# Substitutions in a minibinder against a Bacillales acylphosphatase

An arginine stands near the start of a helix in this Bacillales acylphosphatase, just beyond a glycine-rich loop. Together with the loop and several nearby tyrosines, it forms the site addressed by a helical minibinder of 76 residues. All structures here were generated by a model, and effects on binding were predicted by scoring their interfaces, not measured.

Target sequence: MVRKRIVVHGRVQGVGFRYHVYQQALRLGIHGWVKNLPDGTVEIDAEGPASRMEPFVEAVKKGSPASKVTHLDIRDAEPAGFQQFEIRY

Starting binder sequence: MSEEEKKLKEALFQALLYLMALYRKNPDAEKEILRMVKFLKRIIKKYRKEGIISDSDYGDHKFMINAIEKDYDKRR

Co-folded model of the target and the binder:
Amino acid sequence: MVRKRIVVHGRVQGVGFRYHVYQQALRLGIHGWVKNLPDGTVEIDAEGPASRMEPFVEAVKKGSPASKVTHLDIRDAEPAGFQQFEIRY
Amino acid sequence: MSEEEKKLKEALFQALLYLMALYRKNPDAEKEILRMVKFLKRIIKKYRKEGIISDSDYGDHKFMINAIEKDYDKRR
């Protein structure tokens, strides 16, 4: 189990990006949450097996059709024991 | 935001998740899915106008709902 704290930069708010992240988390079995931040970025707190985390991060980088991901800030954290993936508002 | 408005926002979110799950697991339920799409389009416009959801929330919700609807238009 690994945990990543991710801040996503680009055209990523108001374009369905949180729903994209949510769908990818469900597909890959990643738990945690995704939230729009006041500065226009999207924050993700993601936890899961390392083998699932890698494709999840790649899916975040690809983004949704209407989004444009320009940069990810990623840091590791200790697992928190998330049991689901949620969209926070 | 009042406690009632927070409950409305949470109920909207649960309905949107239900729509996504229904579309993903049973896309052949087109009539029911499109009925939900029509209803939720009205609700997100109302909640944006009333300040219950933000512009960025509205945009995310609108994009997801429209993507489902557009997919059914393509299937014809």

In the starting complex, binder helix 1 laid K9, F13, L17 and M20 across target Y19, Y22, Q23, I87 and Y89. From helix 3, D57 and D60 formed salt bridges with the arginine, target R18, while H61, F63 and M64 met target Y19, Y89 and neighbouring loops. Each variant was made from, and compared with, the best design so far, called the incumbent.

## S56A

The S56A substitution in binder helix 3 was predicted to be neutral. Serine had only grazed target Q13, G14, R18 and N36, and alanine did the same, so the hydroxyl apparently contributed little. The starting design remained the incumbent.

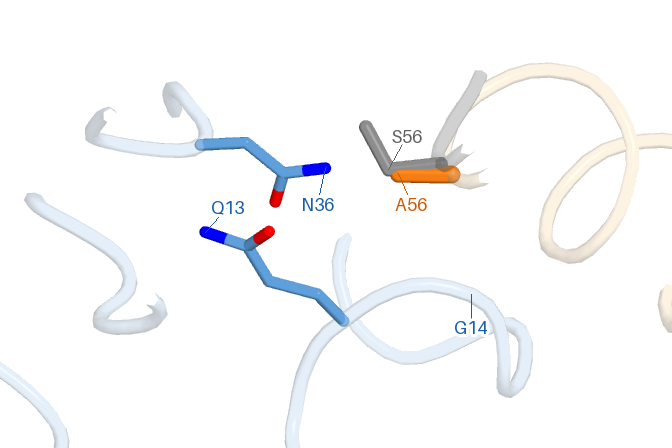
Binder S56A near target Q13, G14 and N36, with the old side chain in gray, the new one in orange and target residues in blue. Each close-up shows one of several predicted models, with close polar atoms joined by dashes; the text counts only contacts that most of the models share.

## L17F/H61S

The L17F/H61S variant was far less likely to bind, by the model, and was discarded. In helix 1, binder L17 had rested against target Y22; in helix 3, H61 had hydrogen-bonded to target Y19 and packed against Y19 and Y89. The variant could not be placed reliably on the target. Serine is probably too short to span the two tyrosines, and phenylalanine may have crowded the interface, but this pair could not separate those effects.

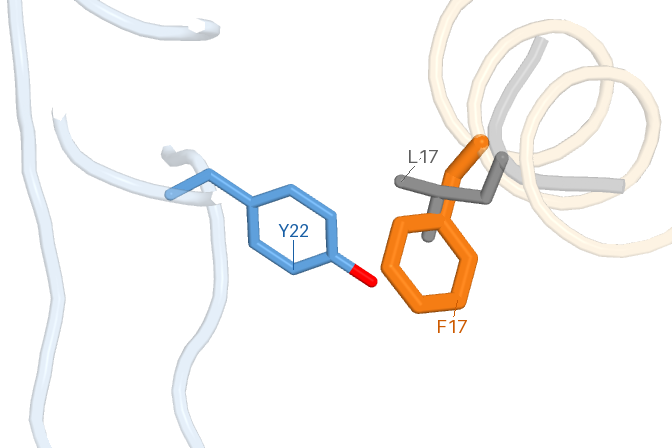
The binder's L17F substitution beside target Y22.

## F63V

With F63V in helix 3, the modelled interaction stayed about as strong. Phenylalanine had covered target V15, G16 and A66. Valine kept the first two contacts but not the third, and binder M20 also lost touch with target Q23. A smaller hydrophobic group seemed sufficient here, although it did not displace the incumbent.

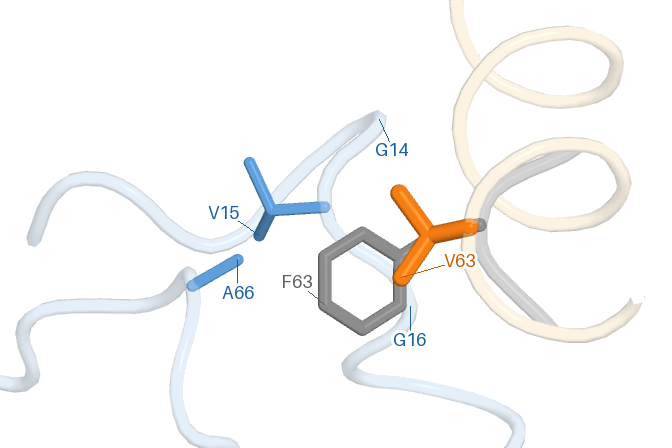
Binder F63V with target G14, V15, G16 and A66.

## K9I

Substituting K9I in helix 1 was predicted to be severely deleterious. Lysine had lain against target Y89, whereas the isoleucine variant had no dependable binding geometry. Isoleucine is shorter, branched and uncharged, so a loss of reach or charge may have mattered, though one packing contact hardly explained so large an effect. K9 was retained.

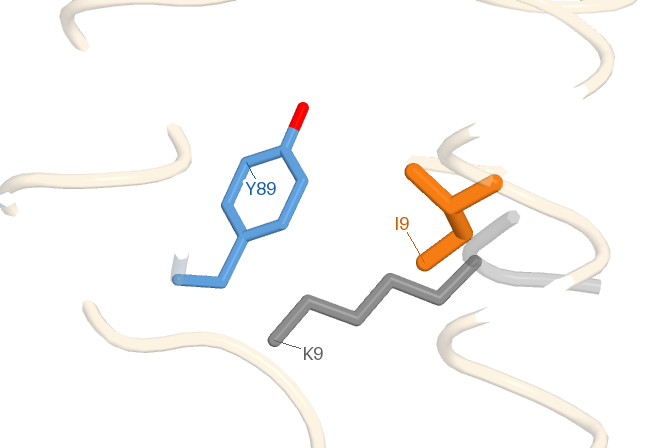
Binder K9I next to target Y89.

## S56Y

S56Y was inferior by the score and was not kept. Where serine had scarcely met the target, tyrosine packed against Q13 and G14, but binder D60 lost its hydrogen bond to target N36. Since alanine had been tolerated, the likely difficulty was bulk: the ring may have gained its own contacts at the expense of a neighbour's polar interaction.

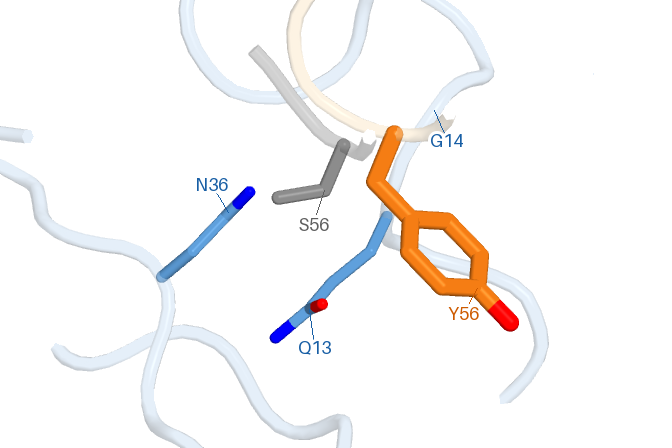
Binder S56Y among target Q13, G14 and N36.

## L16I

The L16I substitution in helix 1 was expected to enhance affinity, and the variant became the incumbent. Leucine had only brushed target Y19, while isoleucine packed against it. The two side chains are equal in size, but isoleucine branches closer to the backbone, which plausibly put nonpolar surface where the tyrosine ring could use it.

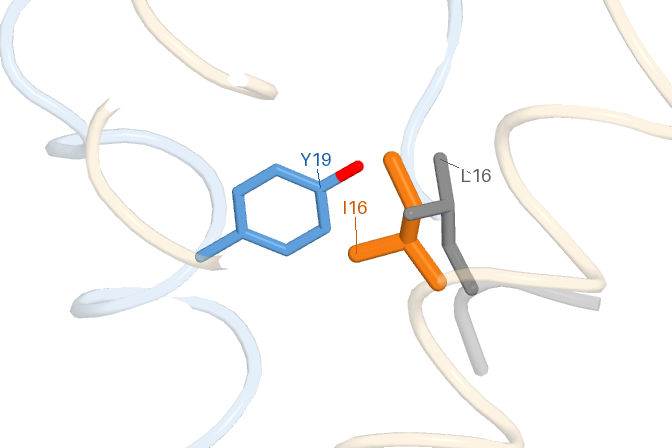
Binder L16I alongside target Y19.

## F13E

The modelled interaction grew stronger with F13E in helix 1, which was carried forward with I16. In the incumbent, phenylalanine had touched target R18, Y19, I87 and Y89; glutamate touched only Y89. Elsewhere, binder M20 regained packing with target Y22 and H61 with Y89, while binder K9 lost its contact with Y89 and L17 its contact with Y19.

These exchanges did not readily explain the gain. Removing a large, rigid ring may have let the helices settle differently, so the result did not establish a need for negative charge.

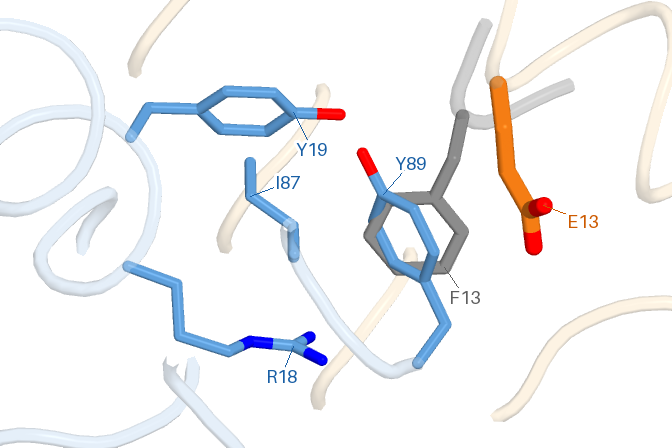
Binder F13E with target R18, Y19, I87 and Y89.

## F63Y

F63Y made the design less likely to bind, by the model. Tyrosine preserved the contacts with target V15, G16 and A66 and added P65. However, binder D57 no longer packed against target Y89, and D60 lost its hydrogen bond to target N36. The added hydroxyl may have nudged helix 3 in this sequence background. Phenylalanine stayed.

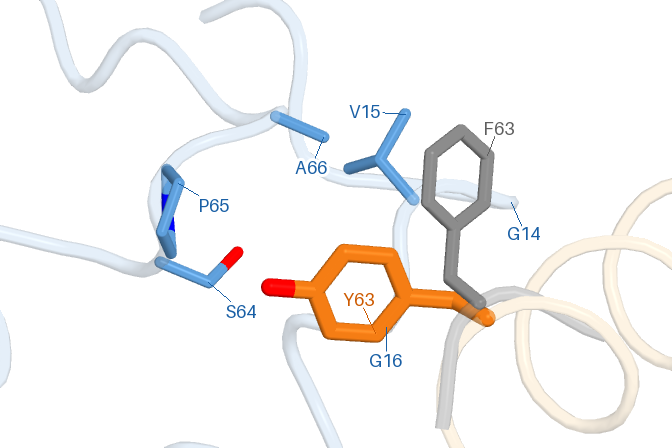
Binder F63Y beside target G14, V15, G16, S64, P65 and A66.

## D60N/M64D

Introduced together in helix 3, D60N/M64D were expected to reduce affinity sharply, and neither was kept. Binder D60 had hydrogen-bonded to the backbone of target G14, V15 and G16 and to N36, formed a salt bridge with R18, and packed against G14, G16 and Y19. Binder M64 had also packed against Y19.

The model found no convincing placement for the variant. Asparagine removes the charge that suits an arginine and a loop of backbone amides, while aspartate at 64 puts a charge where a nonpolar chain met an aromatic ring. Either could have been responsible.

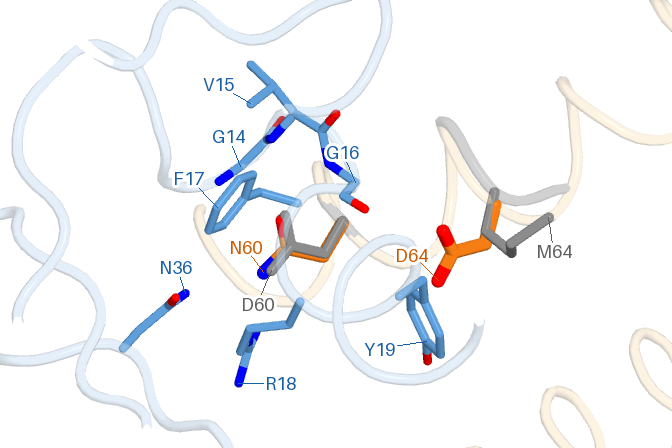
Binder D60N/M64D, laid onto the earlier design's pose, with target G14, V15, G16, F17, R18, Y19 and N36.

## E13L/Y23D

The E13L/Y23D variant, altered twice in helix 1, was superior by the score and became the incumbent. Glutamate at binder position 13 had reached only target Y89, whereas leucine packed against Y19, I87 and Y89. Binder K9 recovered its packing with Y89 and gained a backbone hydrogen bond with it, and binder L17 again met Y19. Neither tyrosine nor aspartate at binder position 23 made a persistent target contact.

Leucine may have supplied hydrophobic contact without the bulk of the original phenylalanine. Neither substitution was tested alone, however, and Y23D could have acted through the binder's fold or overall charge.

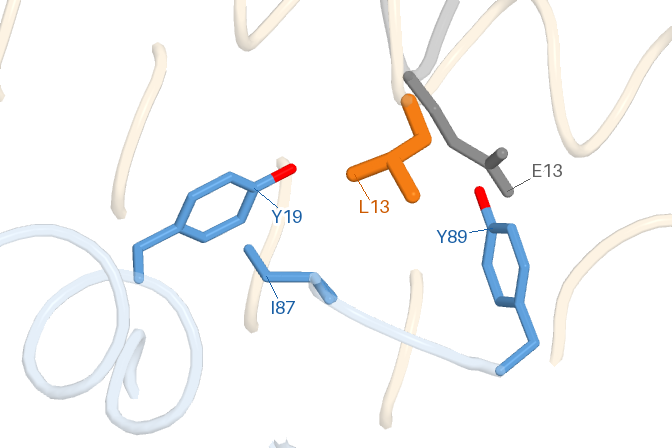
Binder E13L facing target Y19, I87 and Y89.

## K9D/D57T

With K9D/D57T, the modelled interaction became much weaker, and the incumbent stood. Binder K9 had provided packing and a backbone hydrogen bond with target Y89, while D57 had paired with target R18 and touched Y89. No trustworthy complex emerged for the variant. Threonine cannot form the salt bridge, and aspartate shortens position 9 and reverses its charge, but the damage could not be apportioned between them.

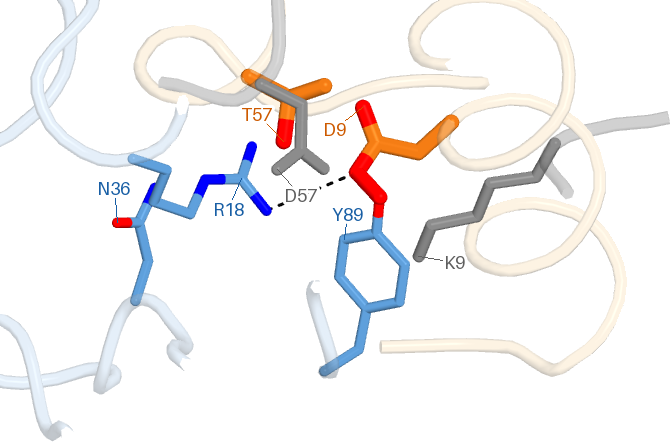
Binder K9D/D57T with target R18, N36 and Y89.

## L17F

On its own, L17F was predicted to be deleterious and was rejected. Leucine had contacted target Y19 and Y22. Phenylalanine kept Y22 but exchanged Y19 for I87, and binder L13 also lost Y19. The larger ring seemed to disturb the packing around that tyrosine. The decline was milder than with L17F/H61S, hinting that H61S had contributed there, although the backgrounds differed.

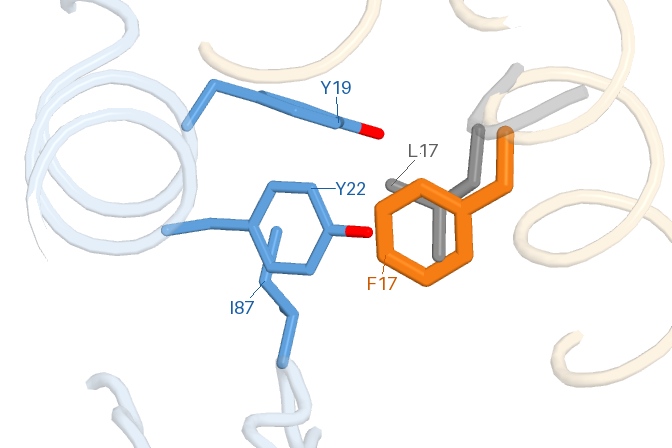
Binder L17F among target Y19, Y22 and I87.

## M20L

M20L in helix 1 left the expected affinity essentially unchanged. Methionine had stretched across target Y19, Y22 and Q23, while the shorter, branched leucine met only Q23. The contacts did not explain why losing both tyrosines cost so little. The incumbent kept methionine.

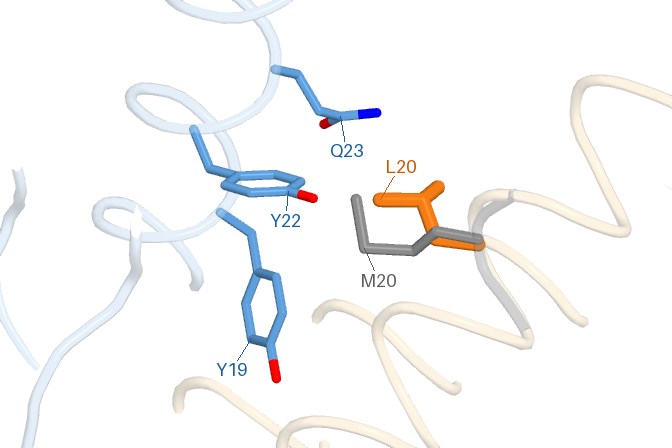
Binder M20L with target Y19, Y22 and Q23.

## S56A in the I16/L13/D23 background

In this background too, S56A was neither superior nor inferior by the score. Both side chains merely skirted target Q13, G14, R18 and N36, supporting the inference that small size mattered more than the hydroxyl. Serine remained.

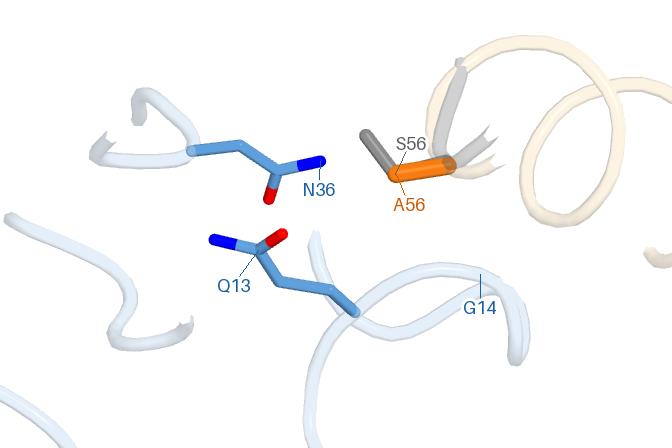
Binder S56A close to target Q13, G14 and N36.

## F63Y in the I16/L13/D23 background

This time F63Y was about as likely to bind as the incumbent, by the model, and was not adopted. Tyrosine contacted target V15, G16 and A66, just as phenylalanine had, without the losses at binder D57 and D60 seen earlier. The previous penalty may therefore have depended on the surrounding sequence. In neither background did the hydroxyl offer a predicted advantage.

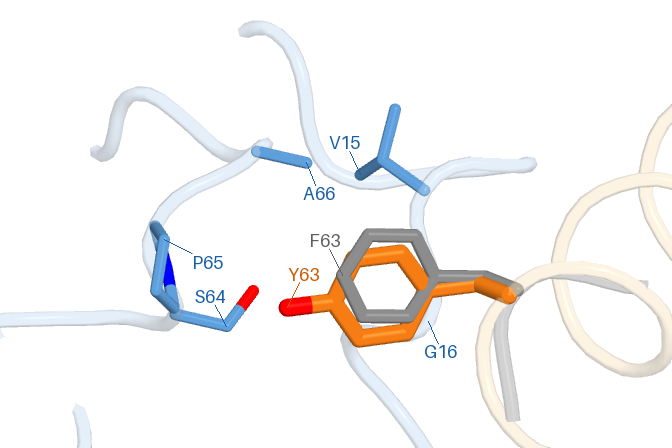
Binder F63Y against target V15, G16, S64, P65 and A66.

## K9R/R24L

The helix 1 pair K9R/R24L was predicted to be neutral, leaving the incumbent in place. Arginine at binder position 9 reproduced lysine's packing and backbone hydrogen bond with target Y89. Binder R24 had only grazed target Q23, and leucine there had no lasting contact, so little changed at the interface.

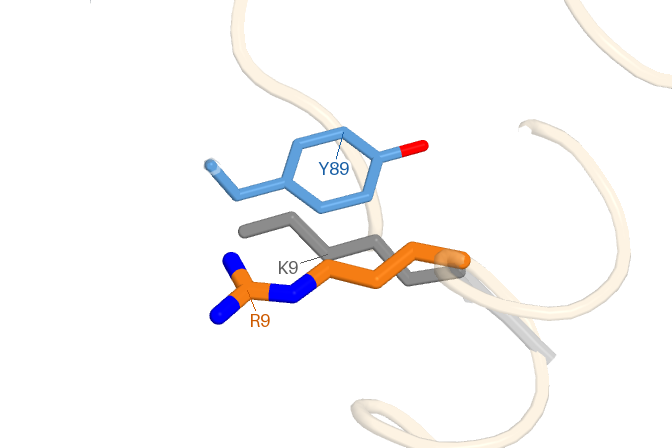
Binder K9R adjacent to target Y89.

## D60H

A large reduction in affinity was expected from D60H, which was discarded. Aspartate had tied together the backbone of target G14, V15 and G16 and the side chains of R18 and N36; with histidine, the model could not settle on a bound arrangement. Histidine is bulkier and lacks the negative charge, so it probably could neither fit the loop nor pair with the arginine. Unlike D60N/M64D, this variant isolated position 60.

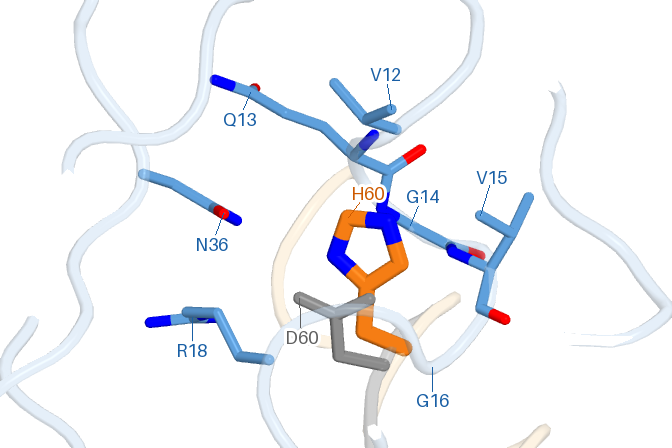
Binder D60H, laid onto the earlier design's pose, with target V12, Q13, G14, V15, G16, R18 and N36.

## K9R

K9R alone left the modelled interaction at about the same strength, and lysine was retained. Both residues packed against target Y89 and made the backbone hydrogen bond with it. Set beside K9I, this suggested that a long, flexible, positively charged side chain suited the position, perhaps because Y89 ends the modelled target chain and can present a terminal carboxylate.

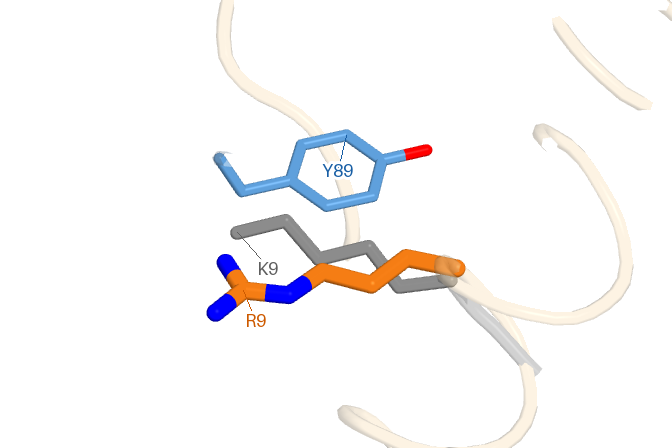
The binder's K9R substitution beside target Y89.

## The resulting design and its target

The best design overall was the incumbent established by E13L/Y23D. It differed from the start by F13L/L16I/Y23D, was far superior by the score, and had a confidently predicted interface.

Final binder sequence: MSEEEKKLKEALLQAILYLMALDRKNPDAEKEILRMVKFLKRIIKKYRKEGIISDSDYGDHKFMINAIEKDYDKRR

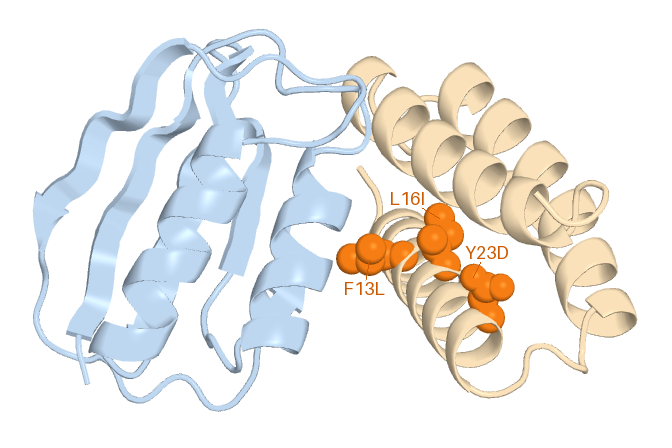
The whole final complex, with the target in pale blue, the binder in pale orange and side chains that differ from the start as orange spheres.

The predictions favored a compact acidic residue at binder position 60, where aspartate engaged the target's G14–G16 loop, R18 and N36. Binder D57 added a second salt bridge to R18, H61 hydrogen-bonded to target Y19 and Y89, and M64 packed against Y19. Keeping these three appeared prudent, although each had been replaced only alongside another substitution.

Along helix 1, the predictions favored medium-sized aliphatic side chains against the target's tyrosines and I87: isoleucine at binder position 16, leucine at 17, methionine or leucine at 20, and leucine at 13, which was assessed only together with D23. Position 9 called for lysine or arginine beside target Y89. In helix 3, serine or alanine served at 56, and phenylalanine or valine at 63, where tyrosine was at best neutral.

The choices to avoid, by the model, were histidine at binder position 60, isoleucine at 9, and the aromatic rings tried at 13, 17 and 56. This site appeared to reward side chains that fitted closely while leaving the polar network around target R18 and the packing around Y19 intact.